The target was a DUF1127 domain-containing protein from an unclassified Mesorhizobium.

Target sequence: MLAIVREEQPAAPLRHERNPVMFDNLVSRARASMAKRRHYNRLIAEIENLSSRDLADLRADRSEMLYQIHKQIYG

Starting nanobody, numbered sequentially along the chain: QVQLVESGGGLVQAGGSLRLSCAASERTDYLYAMGWFRQAPGKEREFVAAIIFSNGKTDYADSVKGRFTISRDNNKNTISLQMNSLKPEDTAVYYCAASLSVRAGGKPRYYAHWGQGTQVTVSS

Co-folded model of the target and the binder:
Amino acid sequence: MLAIVREEQPAAPLRHERNPVMFDNLVSRARASMAKRRHYNRLIAEIENLSSRDLADLRADRSEMLYQIHKQIYG
Amino acid sequence: QVQLVESGGGLVQAGGSLRLSCAASERTDYLYAMGWFRQAPGKEREFVAAIIFSNGKTDYADSVKGRFTISRDNNKNTISLQMNSLKPEDTAVYYCAASLSVRAGGKPRYYAHWGQGTQVTVSS
Repeated sequence: MLAIVREEQPAAPLRHERNPVMFDNLVSRARASMAKRRHYNRLIAEIENLSSRDLADLRADRSEMLYQIHKQIYG
Repeated sequence: QVQLVESGGGLVQAGGSLRLSCAASERTDYLYAMGWFRQAPGKEREFVAAIIFSNGKTDYADSVKGRFTISRDNNKNTISLQMNSLKPEDTAVYYCAASLSVRAGGKPRYYAHWGQGTQVTVSS
């Protein structure tokens, strides 16, 4: 595995500047992280639902697809 | 949503070569695959080639294998189609397409986003 994926939960805004921009950045990063997680979960669910015939038609291996999706999104 | 813009079409003599490009908008981090389809007058849109973004694997219609090569430009959301040894029967409007689905392959119904097309004409 080339990368370990982790949802980052920034600490409460304790910065010297204590300005609304820092709070907005924390919220934006959390939303982006959740959107990325939802996208990943959707693809994983699709891959898990592929039948053996589907995999043969796609010329694909399930384990390889799962690895590559994780690497694409979180690598 | 995702906007696709094809370029590189034109007129070429049989036996010649042509390179098509397709640039996807910056909202492409969720795409699974991109590909090319073509439609000649009076015919249904047919699959030409596709590339899967996660692993770089490609697939081709039998009619173009060995002559056409699909590629992705430096991990950008731009794909190209190198068309060599062109034949008059390759004459068609070529469409770029993009898919969110892992089921994307040779079936147009799995591609949610389409370009406006670029004309390729191969003269005898």

All structures and binding outcomes reported here were computed, and none was measured.

## Step 1: positions 29 and 32

The nanobody received alanine in place of Asp29 and valine in place of Tyr32, both in CDR1. In the predictions, this variant seemed to bind less strongly than the starting sequence, which remained the working design. The mutations removed a charge and an aromatic ring, but neither nanobody could be placed reliably on the target, so contacts could not explain the decline.

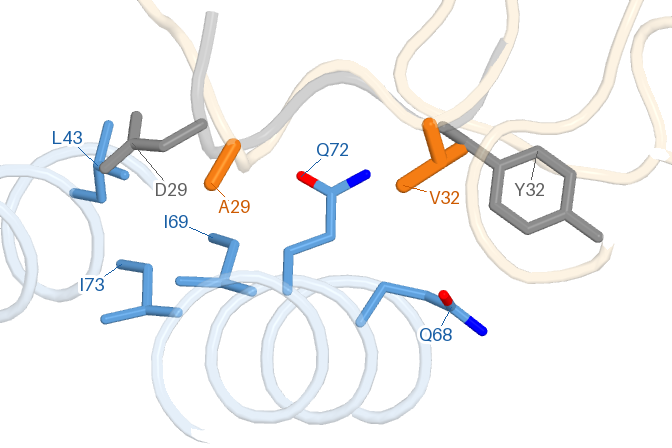
Alanine in place of Asp29 and valine in place of Tyr32 near target Leu43, Ile69 and Gln72, with the old binder laid onto the new pose (old side chains gray, new ones orange, target residues blue). Each close-up shows one of several predicted models, with close polar atoms joined by dashes; some don't hold up in repeat predictions, and the text doesn't count them.

## Step 2: position 29

Serine in place of Asp29 gave a variant predicted to bind about as strongly as the working design. The binding mode stayed unresolved, and removing this CDR1 charge made no evident difference. The mutation was not kept.

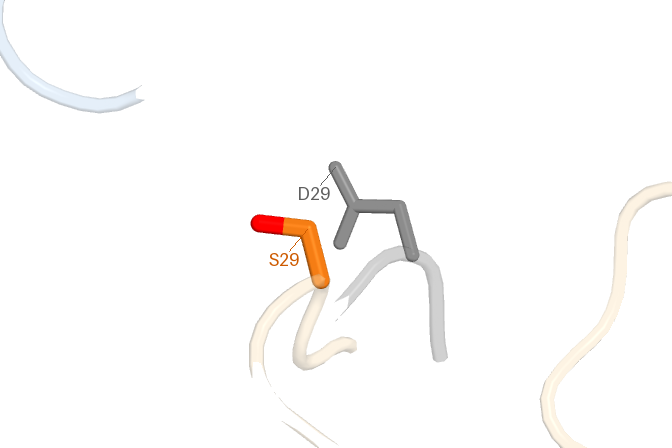
Serine in place of Asp29, with no target residue near enough to be drawn.

## Step 3: positions 100 and 102

With glutamine in place of Leu100 and phenylalanine in place of Val102, the binder underperformed the working design in the predictions. One CDR3 side chain became polar and the other bulkier. Without a dependable model of either complex, the loss could not be traced to a contact, and both mutations were dropped.

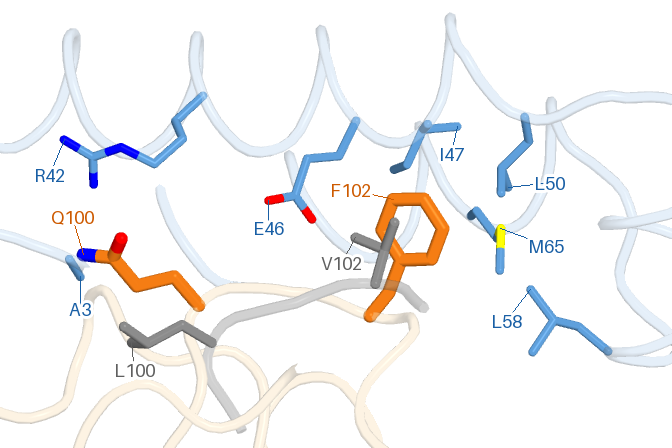
Glutamine in place of Leu100 and phenylalanine in place of Val102, with target Arg42, Glu46, Ile47, Leu50 and Met65.

## Step 4: position 100

The variant with glutamate in place of Leu100 seemed, by computation, to bind far more strongly than the working design. A defined binding mode emerged, in which this CDR3 residue formed a backbone hydrogen bond with target Arg42. A negative side chain plausibly suited the neighborhood of that arginine better than leucine had, although no salt bridge was seen. This variant became the working design.

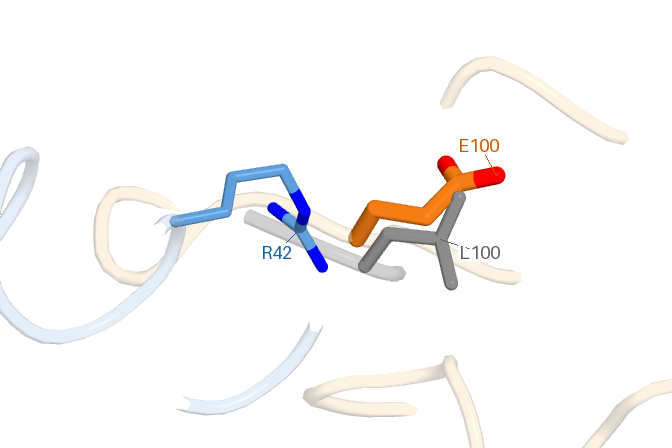
Glutamate in place of Leu100, beside target Arg42.

## Step 5: position 100

Binding was next assessed for isoleucine in place of Glu100, and was predicted to be weaker than that of the working design. Isoleucine kept the backbone hydrogen bond to target Arg42 and also rested against that residue. Since both leucine and isoleucine fared worse than glutamate, charge or polarity probably mattered more here than nonpolar contact. Glu100 was retained.

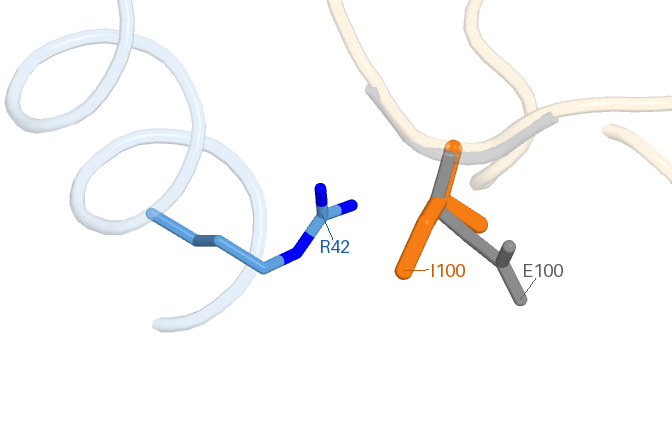
Isoleucine in place of Glu100, beside target Arg42.

## Step 6: positions 29, 55 and 103

With threonine in place of Asp29, valine in place of Asn55 and leucine in place of Arg103, predicted binding fell far below that of the working design. Binder position 29 kept its backbone hydrogen bond to target His39, and position 55, in CDR2, still lay against target Gln68. In CDR3, leucine touched target Leu50 and Asp54 but could not reproduce the arginine's salt bridge to Asp54. That loss was a likely contributor, though it was not isolated, and none of the mutations was kept.

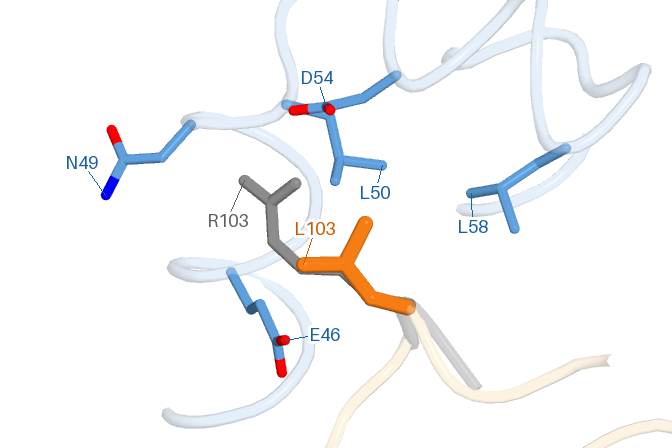
Leucine in place of Arg103, with target Leu50, Asp54 and Leu58.

## Step 7: position 32

Phenylalanine in place of Tyr32 appeared to weaken modelled binding relative to the working design. Both rings lay against target Ile69, so the contacts did not explain the difference. The tyrosine hydroxyl, the only group removed, presumably contributed in some other way, and Tyr32 stayed.

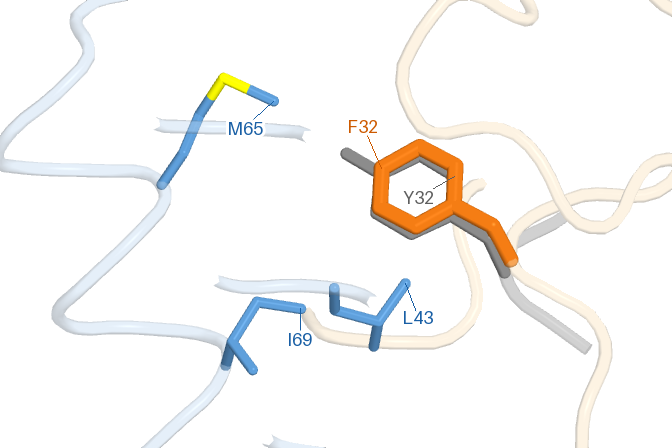
Phenylalanine in place of Tyr32, with target Leu43, Met65 and Ile69.

## Step 8: position 101

For glycine in place of Ser101, computed binding was far weaker than for the working design. The CDR3 serine had formed a hydrogen bond with target Glu46, and without it the nanobody no longer had a well-defined position on the target. Glycine lacks the hydroxyl and frees the backbone, so either the missing bond or a looser loop could have been responsible. Ser101 was retained.

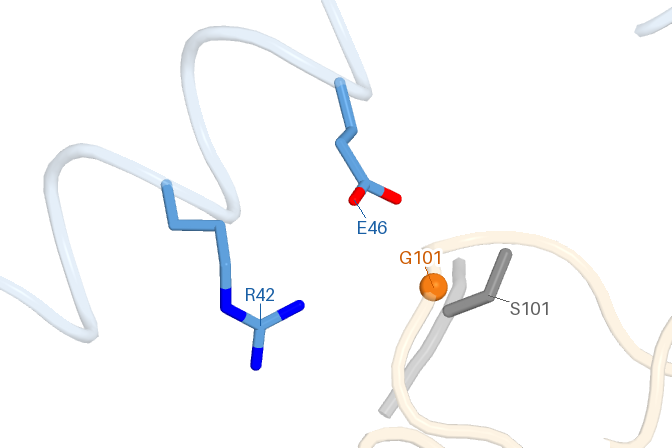
Glycine in place of Ser101, with target Arg42 and Glu46.

## Step 9: position 103

With tyrosine in place of Arg103, the binder was predicted to underperform the working design by a wide margin. Tyrosine preserved the contact with target Leu50 but gave up the salt bridge to target Asp54. This single mutation, which was discarded, supported the inference from step 6 that a neutral side chain could not stand in for the charge pair.

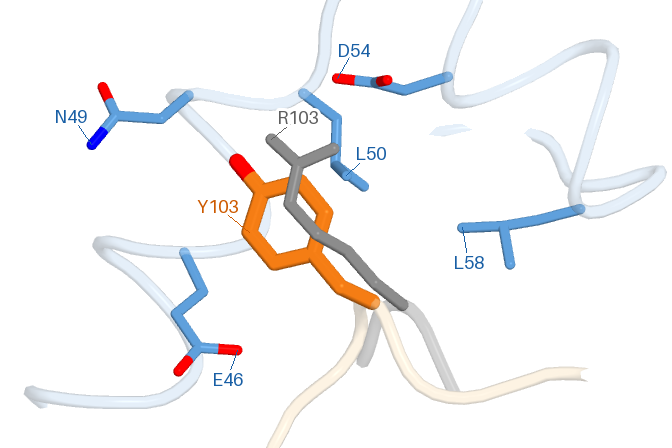
Tyrosine in place of Arg103, with target Leu50, Asp54 and Leu58.

## Step 10: positions 55 and 104

The variant with arginine in place of Asn55 and proline in place of Ala104 seemed in the model to bind far less strongly than the working design. Asn55 had lain against target Gln68, and Ala104 had only grazed target Leu58, whereas the variant could not be positioned with confidence. Proline may have distorted CDR3, or the long, positive arginine may have fitted poorly in CDR2. Neither was carried forward.

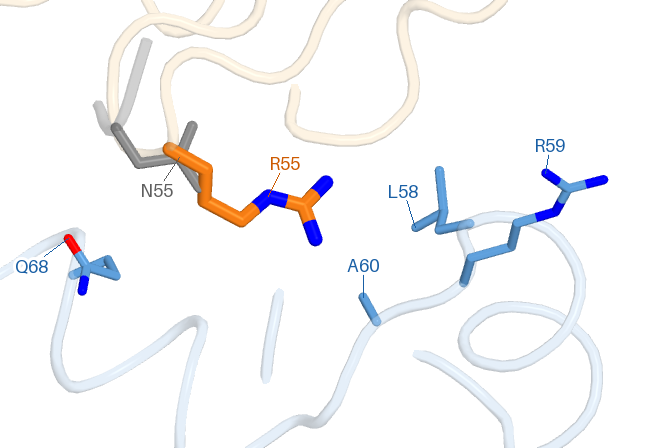
Arginine in place of Asn55, with target Leu58, Arg59, Ala60 and Gln68.

## Step 11: positions 53, 54 and 55

Glycine in place of Phe53, asparagine in place of Ser54 and glutamine in place of Asn55 were assessed together, and predicted binding was weaker than for the working design. Within CDR2, position 53 lost its backbone hydrogen bond to target Gln72, position 54 kept contact with target Gln72 but not Gln68, and position 55 stayed against Gln68.

Further away, binder Asp29 and Tyr30 lost their contacts with target His39, and binder Glu100 lost its bond to target Arg42. This suggested that the altered loop had shifted the nanobody as a whole, and the mutations were dropped.

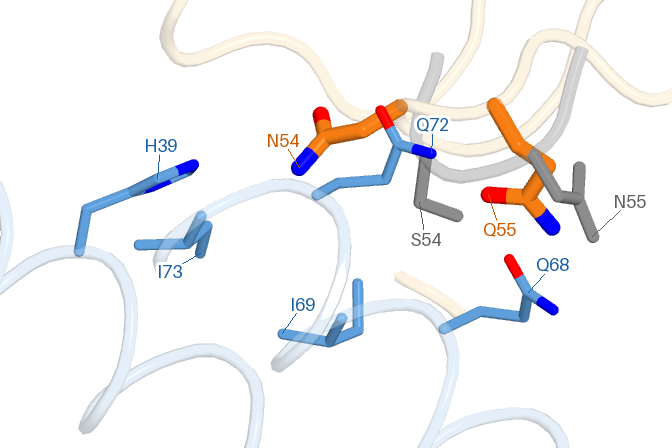
Asparagine in place of Ser54 and glutamine in place of Asn55, with target His39, Gln68, Ile69 and Gln72.

## Step 12: positions 53, 55 and 103

With isoleucine in place of Phe53, tyrosine in place of Asn55 and methionine in place of Arg103, the binder fell far short of the working design in the predictions. Tyrosine reached target Ile69 and Gln72 as well as Gln68, and methionine lay along target Leu50, Asp54 and Leu58. However, the backbone hydrogen bond to Gln72 and the salt bridge to Asp54 were gone.

Binder Tyr30, Tyr32 and Ser101 also lost their respective interactions with target His39, Ile69 and Glu46. The added packing apparently could not offset these losses, and the working design was unchanged.

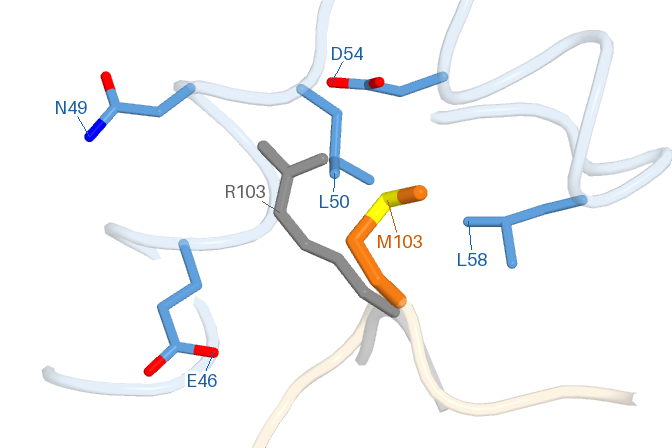
Methionine in place of Arg103, with target Leu50, Asp54 and Leu58.

## Step 13: positions 29, 101 and 102

Arginine in place of Asp29, glycine in place of Ser101 and isoleucine in place of Val102 appeared to leave computed binding far weaker than that of the working design. Binder Val102 had formed a backbone hydrogen bond with target Glu46 and nestled among Glu46, Ile47, Leu50 and Met65, a largely hydrophobic patch. The variant had no reliable binding mode and was discarded. Because glycine at position 101 had caused a large decline by itself, the result said little about the other mutations.

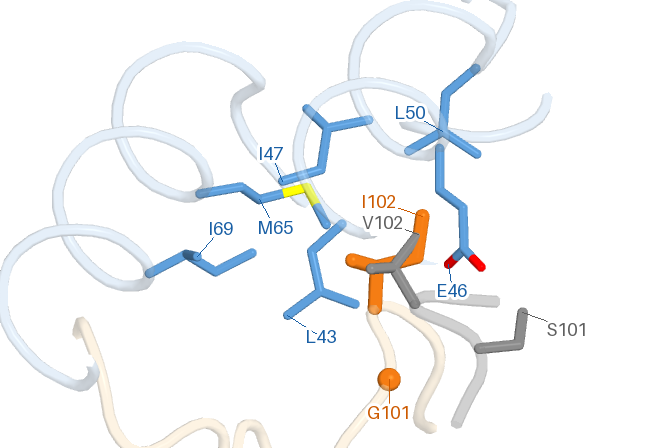
Glycine in place of Ser101 and isoleucine in place of Val102, with target Glu46, Ile47, Leu50 and Met65.

## Step 14: positions 29 and 55

When serine in place of Asp29 was assessed with aspartate in place of Asn55, the variant was predicted to bind more strongly than the working design. Position 29 lost its backbone hydrogen bond to target His39 and made no lasting contact, while aspartate lay against target Gln68 as asparagine had.

These contacts did not explain the gain, although moving a negative charge from CDR1 to CDR2 may have improved the electrostatic match. The serine had been neutral in step 2, but that design lacked Glu100, so the aspartate could not be given sole credit. Both mutations entered the working design.

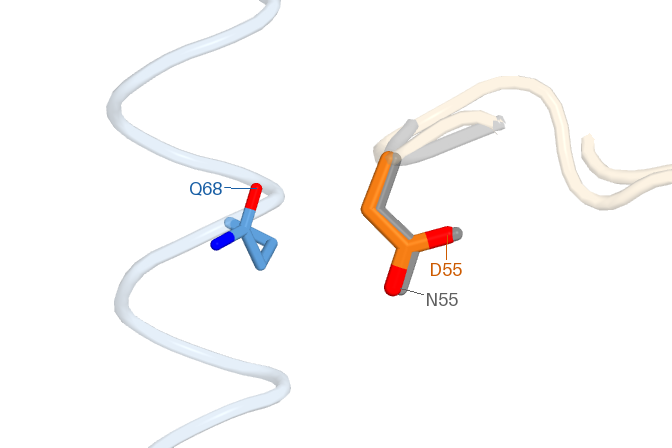
Aspartate in place of Asn55, beside target Gln68.

## Step 15: positions 101, 102 and 103

With glutamate in place of Ser101, alanine in place of Val102 and proline in place of Arg103, the binder greatly underperformed the working design in the model. No trustworthy complex was obtained. In the earlier geometry, glutamate would have faced the like-charged target Glu46, alanine would have covered less of the hydrophobic patch, and proline could not have paired with target Asp54. Any of these could have contributed, and all were rejected.

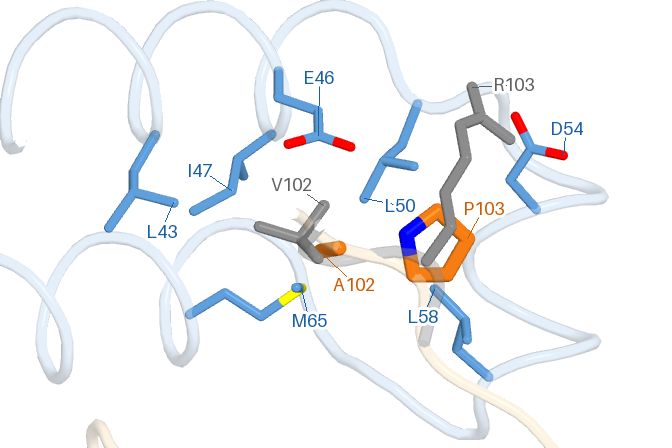
Alanine in place of Val102 and proline in place of Arg103, laid onto the earlier design's pose, with target Glu46, Ile47, Leu50, Asp54 and Met65.

## Step 16: positions 30, 32 and 103

The variant with arginine in place of Tyr30, threonine in place of Tyr32 and glutamate in place of Arg103 seemed, as predicted, to bind far less strongly than the working design. Its placement on the target was uncertain. The mutations removed the CDR1 rings that had met target Ala35, His39 and Ile69, and reversed the charge facing target Asp54. Lost packing and repulsion were both plausible causes, and the variant was set aside.

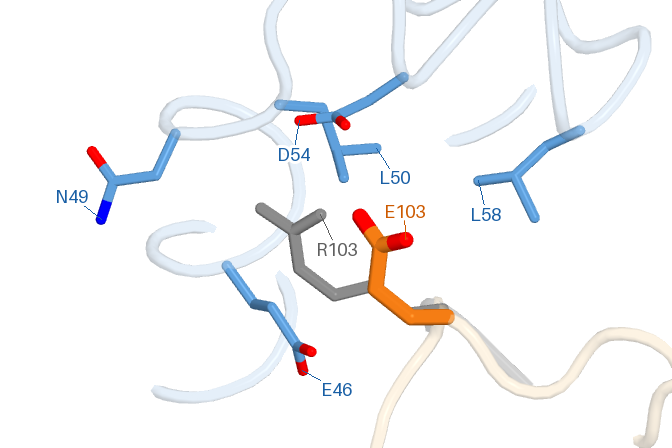
Glutamate in place of Arg103, laid onto the earlier design's pose, with target Leu50, Asp54 and Leu58.

## Step 17: positions 30, 106 and 110

Phenylalanine in place of Tyr30, arginine in place of Gly106 and phenylalanine in place of Tyr110 together gave stronger predicted binding than the working design. Binder Phe30 lay against target Ala35 and His39, as the tyrosine had. In CDR3, position 110 made no persistent contact before or after, while position 106, previously unengaged, now put a positive charge near target Arg59.

That pairing would ordinarily be unfavorable, so the contacts did not account for the improvement, and no single mutation could be credited. All three were carried into the working design.

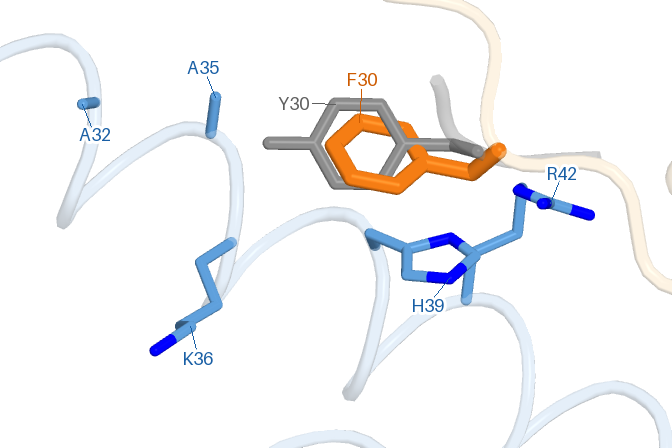
Phenylalanine in place of Tyr30, with target Ala35, Lys36 and His39.

## Step 18: positions 27, 30 and 103

With lysine in place of Arg27, asparagine in place of Phe30 and alanine in place of Arg103, the binder trailed the working design by a large margin in predicted binding. Position 27 had no stable target contact in either form, and asparagine reached target His39 but no longer Ala35. Alanine only brushed target Leu58, giving up the Leu50 contact and the Asp54 salt bridge. Binder Phe53 and Ser54 also lost their interactions with target Gln72. The decline agreed with the other replacements of Arg103, though its cause was not isolated, and the mutations were not kept.

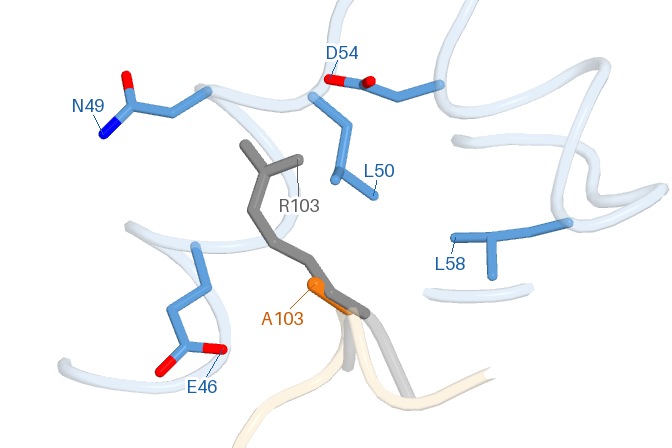
Alanine in place of Arg103, with target Leu50, Asp54 and Leu58.

## The final design and the target's preferences

The best design was the one from step 17, which was predicted to bind far more strongly than the starting nanobody. It differed from the start by carrying Ser29, Phe30, Asp55, Glu100, Arg106 and Phe110, and its interface was modelled with moderate confidence.

Final sequence: QVQLVESGGGLVQAGGSLRLSCAASERTSFLYAMGWFRQAPGKEREFVAAIIFSDGKTDYADSVKGRFTISRDNNKNTISLQMNSLKPEDTAVYYCAASESVRAGRKPRFYAHWGQGTQVTVSS

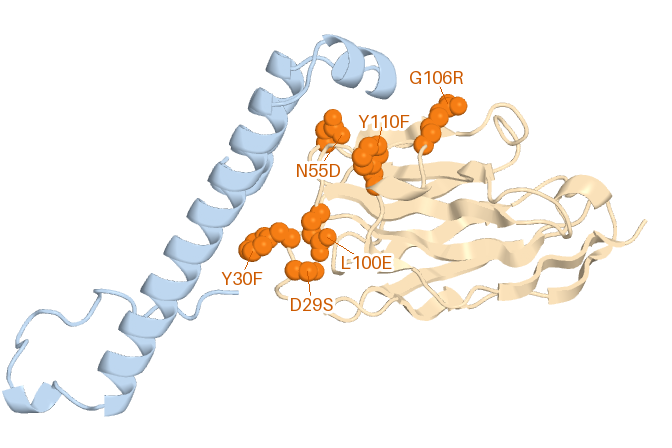
The whole final complex, with the target in pale blue, the binder in pale orange and the side chains that differ from the start as orange spheres.

The predictions favored a binder anchored by CDR3 positions 100 to 103 on a mostly helical target surface. Glutamate at 100, beside target Arg42, gave the only large gain. Serine at 101 supplied a hydrogen bond to target Glu46, and arginine at 103 combined contact with target Leu50 and a salt bridge to Asp54. Valine at 102 offered a compact hydrophobic side chain to target Ile47, Leu50 and Met65, although it was never mutated alone.

Around this core, the favored designs had an aromatic ring at binder position 30 against target Ala35 and His39, and tyrosine at 32 against target Ile69. In CDR2, Phe53 and the small polar residues Ser54 and Asp55 met the target surface formed by Gln68 and Gln72. Binder Lys57, which was never varied, formed a hydrogen bond to the backbone of target Arg59.

The predictions argued against leucine or isoleucine at binder position 100, glycine at 101, removal of the Tyr32 hydroxyl and loss of the positive charge at 103. Variants with proline in CDR3 or a replacement for Phe53 also fared poorly, though always alongside other mutations. Overall, the predictions favored preserving the charged and hydrogen-bonding side chains of CDR3 over exchanging them for more nonpolar contact.